Q: What is the starting design, and how does it sit on its target?

A: It is an antibody Fv against a VOC family protein from Alphaproteobacteria. Structures and binding effects alike are computed, not measured, and may be mistaken.

Q: Here are the sequences, numbered sequentially along each chain.

Target: MTAGLGRLILYTHRLEATAAFYSRYFGYEVHRQDGDRIVELRPPASGAVLMLHPAAKGQRQGQSLVKLVFDVKDVEAFCAAAKADGLTFGPIHKAEGYLFANAKDPSGNSISVSSRAFAQGSEKAG

Starting Fv: VH: QVQLQESGPGLVAPSQSLSITCTVSGFSLTVFGVNWVRQPPGKGLEWLGMISDDDNTAYNSALKSRLSISKDNSKSQVFLKMNSLHTDDTARYYCARQIFRNFRYWGQGTTLTVSS VL: DIVLTQSPASLSASVGETVTITCRASGNLYFNLAWYQQKQGKSPQLLVYYADKLADGVPSRFSGSGSGTQYSLKINSLQPEDFGSYYCQHSYNGKWTFGGGTKLEIK

A model of the two together, with the target as the first chain:
Amino acid sequence: MTAGLGRLILYTHRLEATAAFYSRYFGYEVHRQDGDRIVELRPPASGAVLMLHPAAKGQRQGQSLVKLVFDVKDVEAFCAAAKADGLTFGPIHKAEGYLFANAKDPSGNSISVSSRAFAQGSEKAG
Amino acid sequence: QVQLQESGPGLVAPSQSLSITCTVSGFSLTVFGVNWVRQPPGKGLEWLGMISDDDNTAYNSALKSRLSISKDNSKSQVFLKMNSLHTDDTARYYCARQIFRNFRYWGQGTTLTVSS
Amino acid sequence: DIVLTQSPASLSASVGETVTITCRASGNLYFNLAWYQQKQGKSPQLLVYYADKLADGVPSRFSGSGSGTQYSLKINSLQPEDFGSYYCQHSYNGKWTFGGGTKLEIK
Repeated sequence: MTAGLGRLILYTHRLEATAAFYSRYFGYEVHRQDGDRIVELRPPASGAVLMLHPAAKGQRQGQSLVKLVFDVKDVEAFCAAAKADGLTFGPIHKAEGYLFANAKDPSGNSISVSSRAFAQGSEKAG
Repeated sequence: QVQLQESGPGLVAPSQSLSITCTVSGFSLTVFGVNWVRQPPGKGLEWLGMISDDDNTAYNSALKSRLSISKDNSKSQVFLKMNSLHTDDTARYYCARQIFRNFRYWGQGTTLTVSS
Repeated sequence: DIVLTQSPASLSASVGETVTITCRASGNLYFNLAWYQQKQGKSPQLLVYYADKLADGVPSRFSGSGSGTQYSLKINSLQPEDFGSYYCQHSYNGKWTFGGGTKLEIK
């Protein structure tokens, strides 16, 4: 018996802007029931649900050491498209067999786009 | 230079099938999705469907039973097929490159007339 | 399914005037609202995305605004080349929806 990571909760003072960010750039569907304080961001395919929860009055944003990594096949193309659309990633970093770049969401959370999941080294040797 | 160009038969009889090809250049169909949009004469834009970089498709619910979208990545071509044509399907048909939630680049469109 | 209602359906204005076109949604769009311009006989062109971001090459006399279910496109100091049709657009659950359009005609 195993349990998967099903949900991540992001505490935010900028609930609507943060929802719009993940919806726009990563295709999440926004789901919210009347009277619910939480917004669910459901992934377009597989993956964990992101839940946006209002932050407590004194809670500072961007303090997590956690980074959300999104798998993309072509990091250069993604970053160029994002820049034209108003999201600027940092420098593209070259690793062994893949690329990645970093940005922050509207709540100050660290995110990355990475081609590591598609690298040749991630395939079994034949 | 991102470009899209539609080509199709121009005139088709009712009840027949349509195939329109969108030929793209300046980007890879393995990276960006393509959407189909039509516009009947004097009317507004109607989204028809899309094919993603990962071959996922989605269609306008009202037309889903008659539509099929496919692509050939190696030829840089996307295909729109529509069965059981009506005169109401007379329109200009566009393909557009999807980036995130927007269509930044459009073809010039090709006109389909469905007439006896 | 989100429904987009544009108003007005048509509008007459003179060069130099300022006009506003509205797009009302049946649910929260979370700023994922775009505006397209279509001149007669031409393909649509993206003007505004993410509610208030101008696409490359769009003159600053165009501006988008709004939040929630209410969004607007404002055109300051109309120029002769601004006459044509305008459409709002939203996407949800892998499907796209256009508003019904607004035709902007010269007086």

Which residues meet?

A: In CDR-H3, VH Phe100 lies against the target's helical residues Tyr25, Phe78, Ala81, Ala82 and Asp85. VH Arg101 hydrogen-bonds to target Ser23 and the Tyr28 backbone, and VH Asn102 to target Arg24. In CDR-L1, VL Tyr30 covers target Glu16, Ala19, Ala20 and Val30, while VL Asn32 bonds to target Ser23. In CDR-L3, VL Tyr92 meets the target strand at Glu29 and Val30.

Q: Does VH R101Y + VH N102Y + VL Y30F damage the interface?

A: Yes, predicted binding suffers badly. No reliable pose emerges, so the new contacts are unknown. Losing the hydrogen bonds of VH Arg101 and Asn102 is a plausible cause, though no replacement is isolated.

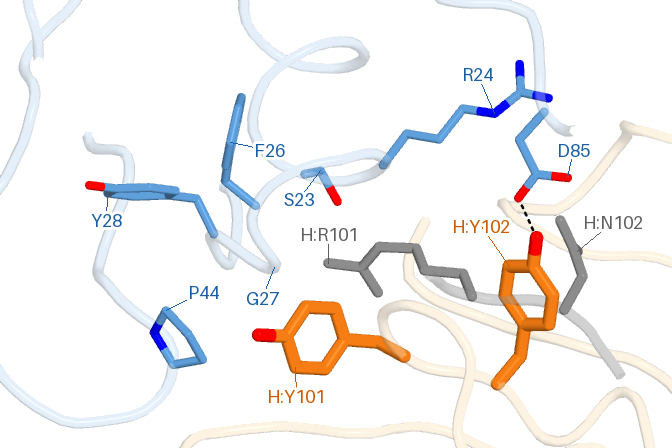
VH R101Y + VH N102Y near target Ser23, Arg24 and Tyr28, with old side chains gray, new ones orange and target residues blue. Each close-up shows one of several predicted models, with close polar atoms joined by dashes; a bond that most other predictions lack is treated as absent in the text.

Q: Which direction does binding move with VH T30I + VH F32I?

A: Nowhere much, by prediction. In CDR-H1, position 30 only grazes target Lys73 either way, and Ile32 gives up phenylalanine's faint touch on target Ala77 and Ala81. Both seem peripheral.

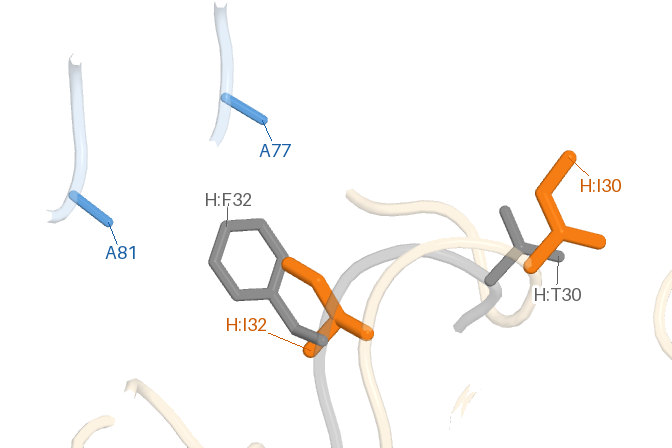
VH T30I + VH F32I beside target Ala77 and Ala81.

Q: How would VL N32Y change the interaction?

A: It is expected to weaken it greatly. Asparagine bonds to target Ser23 and rests against Arg24, whereas tyrosine yields no dependable pose. The ring is probably too bulky so close to the helix.

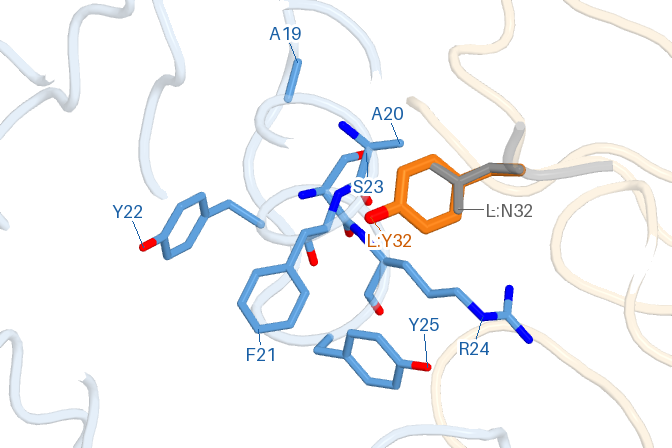
VL N32Y, overlaid on the baseline pose, near target Ala20, Ser23 and Arg24.

Q: Does VL Y30L + VL F31H + VL N93Y harm the interface?

A: No, predicted binding holds. Leu30 keeps only target Val30, and His31 loses phenylalanine's contact with target Glu16 and Ala20. Meanwhile Tyr93 gains packing and hydrogen bonds at target Glu29 and His31, perhaps offsetting those losses.

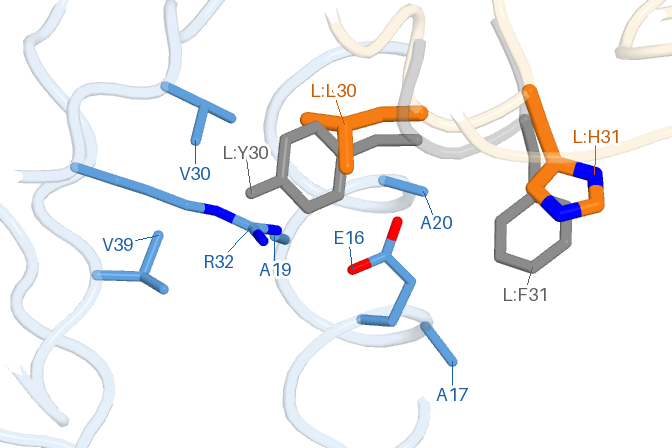
VL Y30L + VL F31H near target Glu16, Ala20 and Val30.

Q: Which way does binding go with VH N102W + VL N28Y + VL Y30V?

A: Downward, in the prediction, and the pose becomes uncertain. VL Asn28 only brushes target Glu16, so likelier causes are removing VH Asn102's bond to target Arg24 or shrinking the VL Tyr30 ring.

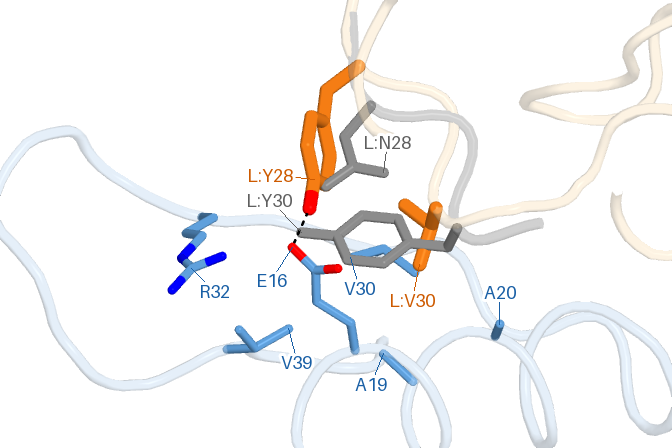
VL N28Y + VL Y30V near target Glu16, Ala19, Ala20 and Val30.

Q: What would VH F100M do to the interaction?

A: It would likely weaken it sharply, with no trustworthy pose remaining. Methionine is hydrophobic too, so the patch around target Tyr25, Phe78 and Ala81 seems to need phenylalanine's flat, rigid shape.

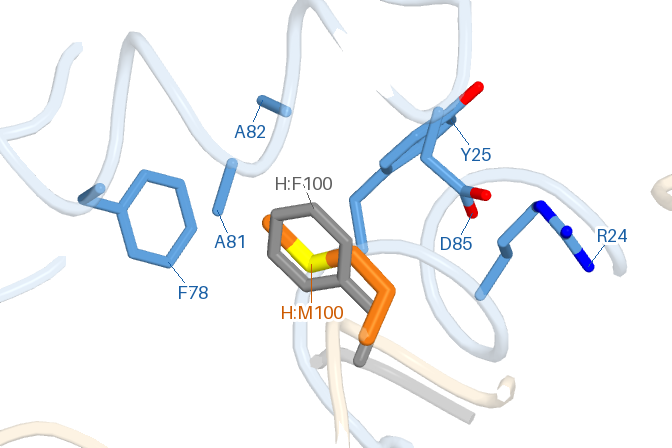
VH F100M among target Tyr25, Phe78, Ala81 and Ala82.

Q: Is VH F32L damaging?

A: No, binding likely holds. Like isoleucine, leucine drops the marginal contact with target Ala77 and Ala81, which apparently matters little. The starting design is still the baseline.

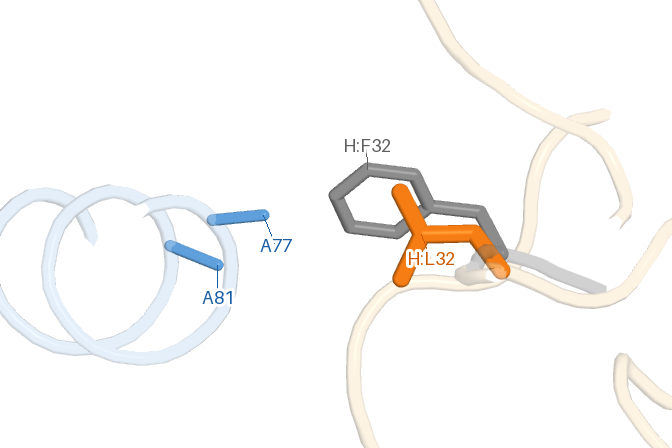
VH F32L beside target Ala77 and Ala81.

Q: Where does binding move with VL N32Q?

A: Upward, by prediction, making this the new baseline. The amide trades its bond to target Ser23 for bonds to Arg24 and the Ala20 backbone, and VH Phe100's backbone also bonds to target Arg24. Some VH Arg101 packing goes, as does a VH Arg104 bond. Glutamine plausibly adds reach without tyrosine's bulk.

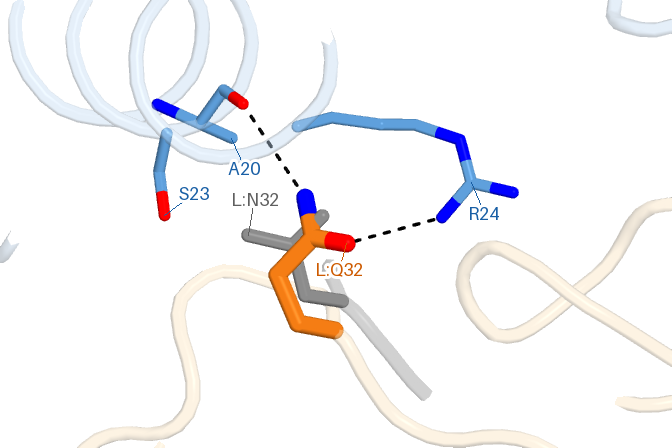
VL N32Q beside target Ala20, Ser23 and Arg24.

Q: How would VH T30I + VL Y30L affect the interaction?

A: It would likely weaken it. VH Ile30 still just skims target Lys73, while VL Leu30 keeps target Val30 but leaves Glu16, Ala19 and Ala20. That lost coverage is the probable cost. The earlier round that tolerated leucine also had VL Tyr93, which may have compensated.

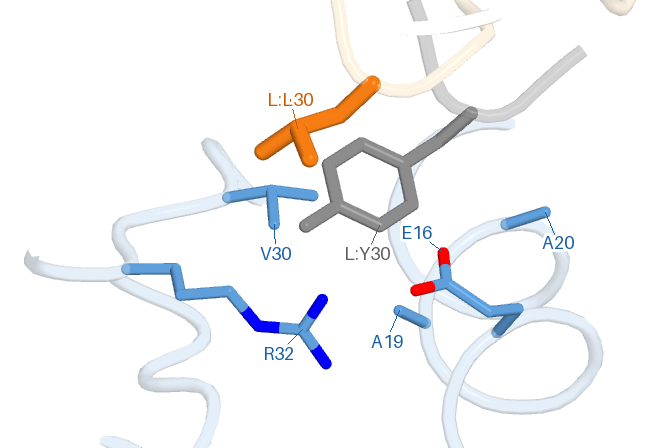
VL Y30L near target Glu16, Ala19, Ala20 and Val30.

Q: Does VH N102K + VL G94R hurt the interface?

A: No, it likely benefits binding, and both replacements join the baseline. VH Lys102 swaps a hydrogen bond to target Arg24 for a salt bridge with Asp85, while VL Arg94 only grazes target Glu29. VH Asp54's bridge to target Lys73 is lost, as are the recently gained bonds to Arg24. Positive charge near these acidic residues may explain the gain, but neither replacement is tested alone.

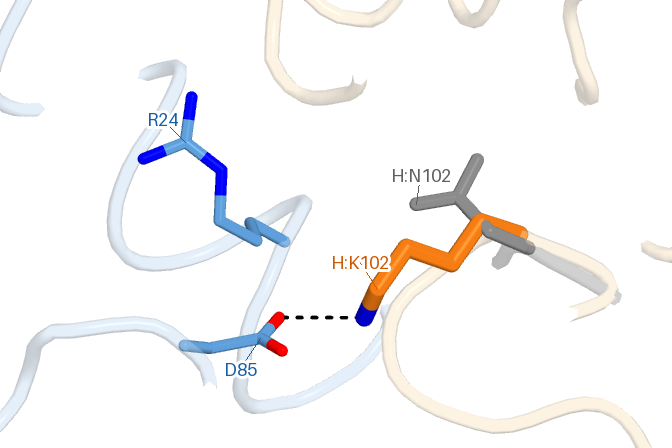
VH N102K near target Arg24 and Asp85.

Q: In which direction does VH N56V take binding?

A: Neither; the prediction stays flat. This CDR-H2 position makes no lasting target contact as asparagine or valine, and the baseline is unchanged.

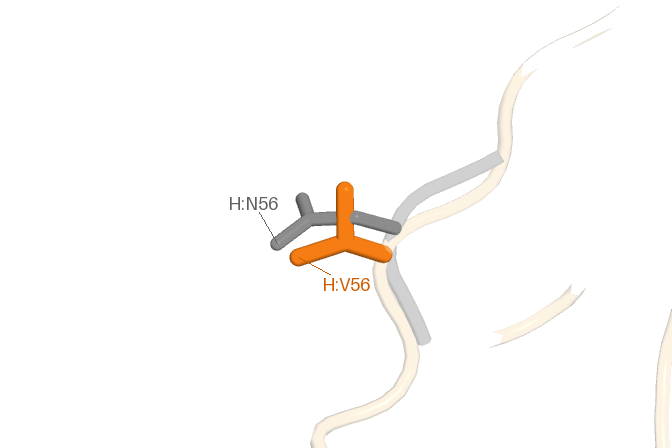
VH N56V, with no target residue close enough to draw.

Q: How would VH F100S + VL Y92G alter the interaction?

A: It is predicted to weaken it severely, with no settled pose. Serine cannot cover the patch under VH Phe100, and glycine removes the ring lying on target Glu29. Given the methionine result, the VH replacement might be enough by itself.

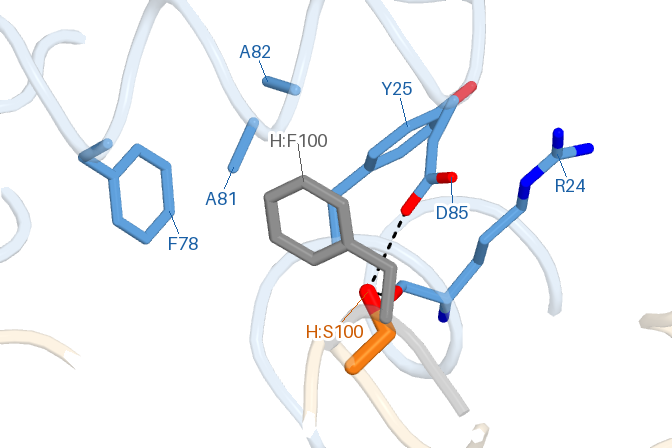
VH F100S among target Tyr25, Phe78, Ala81 and Ala82.

Q: Does VH N56V + VL Y92F + VL K95R damage the interface?

A: No, predicted binding improves, and all three enter the baseline. Without the hydroxyl, the VL 92 ring moves from target Glu29 to the hydrophobic Val30, and VL Asn93 now bonds to that valine's backbone instead of to Glu29. Positions VH 56 and VL 95 have no stable target contact before or after. Phe92 is therefore the natural suspect, although it is not isolated.

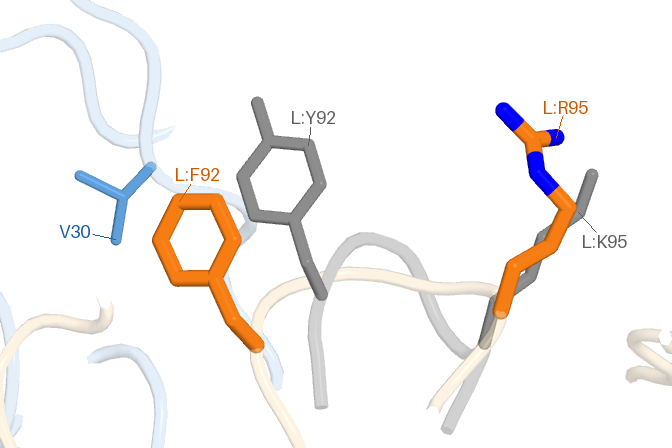
VL Y92F + VL K95R with target Val30, the earlier binder overlaid on the new pose.

Q: Which way does VH F100M + VH R101E + VL N93D move binding?

A: Steeply downward, by prediction, with no credible pose. F100M is already costly alone. In addition, glutamate cannot donate arginine's hydrogen bonds to the backbone of target Ser23 and Tyr28, and VL Asp93 would put negative charge beside target Glu29.

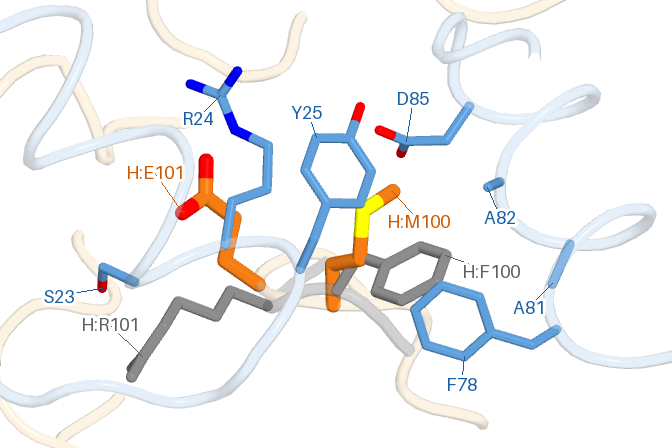
VH F100M + VH R101E, overlaid on the baseline pose, near target Ser23, Tyr25 and Phe78.

Q: How would VH F100I + VL F31W + VL F92W change the interaction?

A: It would likely weaken it a great deal, and the pose is unresolved. Branched isoleucine replaces the VH ring, while larger tryptophans must fit by target Glu16 and Val30. The result fits a need for Phe100, but leaves the tryptophans' own effects unknown.

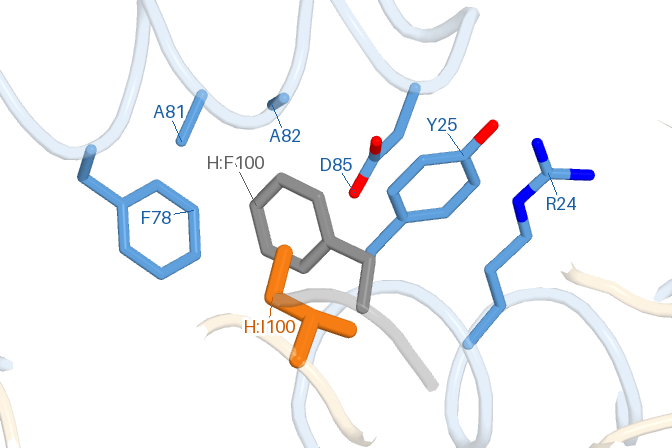
VH F100I among target Tyr25, Phe78, Ala81 and Ala82.

Q: Is VL Y30M + VL Q32N harmful to the interface?

A: Yes, binding likely suffers. Met30 keeps target Glu16 and Val30 but loses Ala19. Gln32 by now only brushes target Ala20, Ser23 and Arg24, and the shorter asparagine brushes just Arg24. VL Asn28 also loses a bond to target Glu16. Either replacement could be responsible.

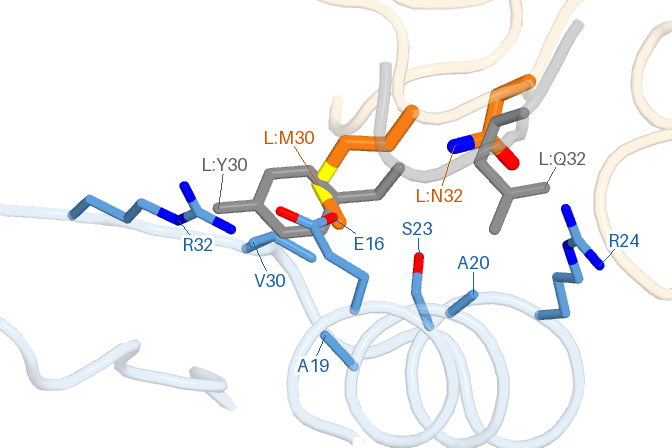
VL Y30M + VL Q32N near target Glu16, Ala19, Arg24 and Val30.

Q: Which design comes out best?

A: The baseline carrying VH N56V + VH N102K + VL N32Q + VL Y92F + VL G94R + VL K95R. It is predicted to bind far better than the start, with a confidently modelled interface in which VL Arg94 now forms a salt bridge with target Glu29.

Its sequence: VH: QVQLQESGPGLVAPSQSLSITCTVSGFSLTVFGVNWVRQPPGKGLEWLGMISDDDVTAYNSALKSRLSISKDNSKSQVFLKMNSLHTDDTARYYCARQIFRKFRYWGQGTTLTVSS VL: DIVLTQSPASLSASVGETVTITCRASGNLYFQLAWYQQKQGKSPQLLVYYADKLADGVPSRFSGSGSGTQYSLKINSLQPEDFGSYYCQHSFNRRWTFGGGTKLEIK

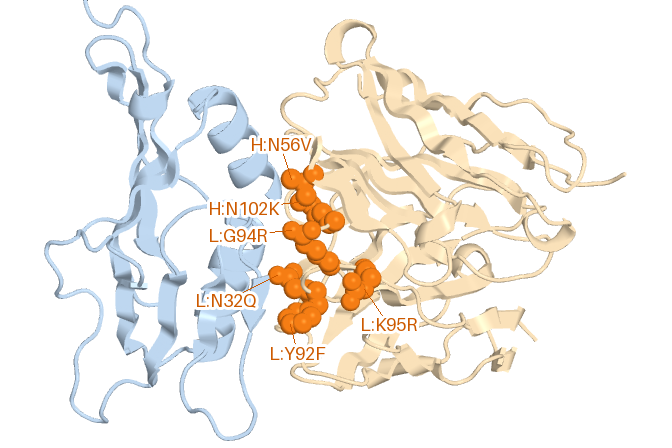
The final complex, with the target pale blue, the binder pale orange and side chains that differ from the start as orange spheres.

Q: What does this target want from a binder?

A: The predictions favor phenylalanine at VH 100, against target Tyr25, Phe78 and Ala81, and arginine at VH 101, donating hydrogen bonds around target Ser23, though that arginine is never replaced alone. In VL they favor tyrosine at 30 to span target Glu16, Ala19 and Val30, and glutamine at 32 beside the helix. With less certain individual credit, they also favor phenylalanine at VL 92 on target Val30, and positive side chains at VH 102 and VL 94 facing target Asp85 and Glu29.

The replacements tried at VH 30, 32 and 56 appear to matter little. The predictions argue against giving up the VH 100 ring, putting a bulky ring at VL 32, or shrinking VL 30 without new contacts elsewhere.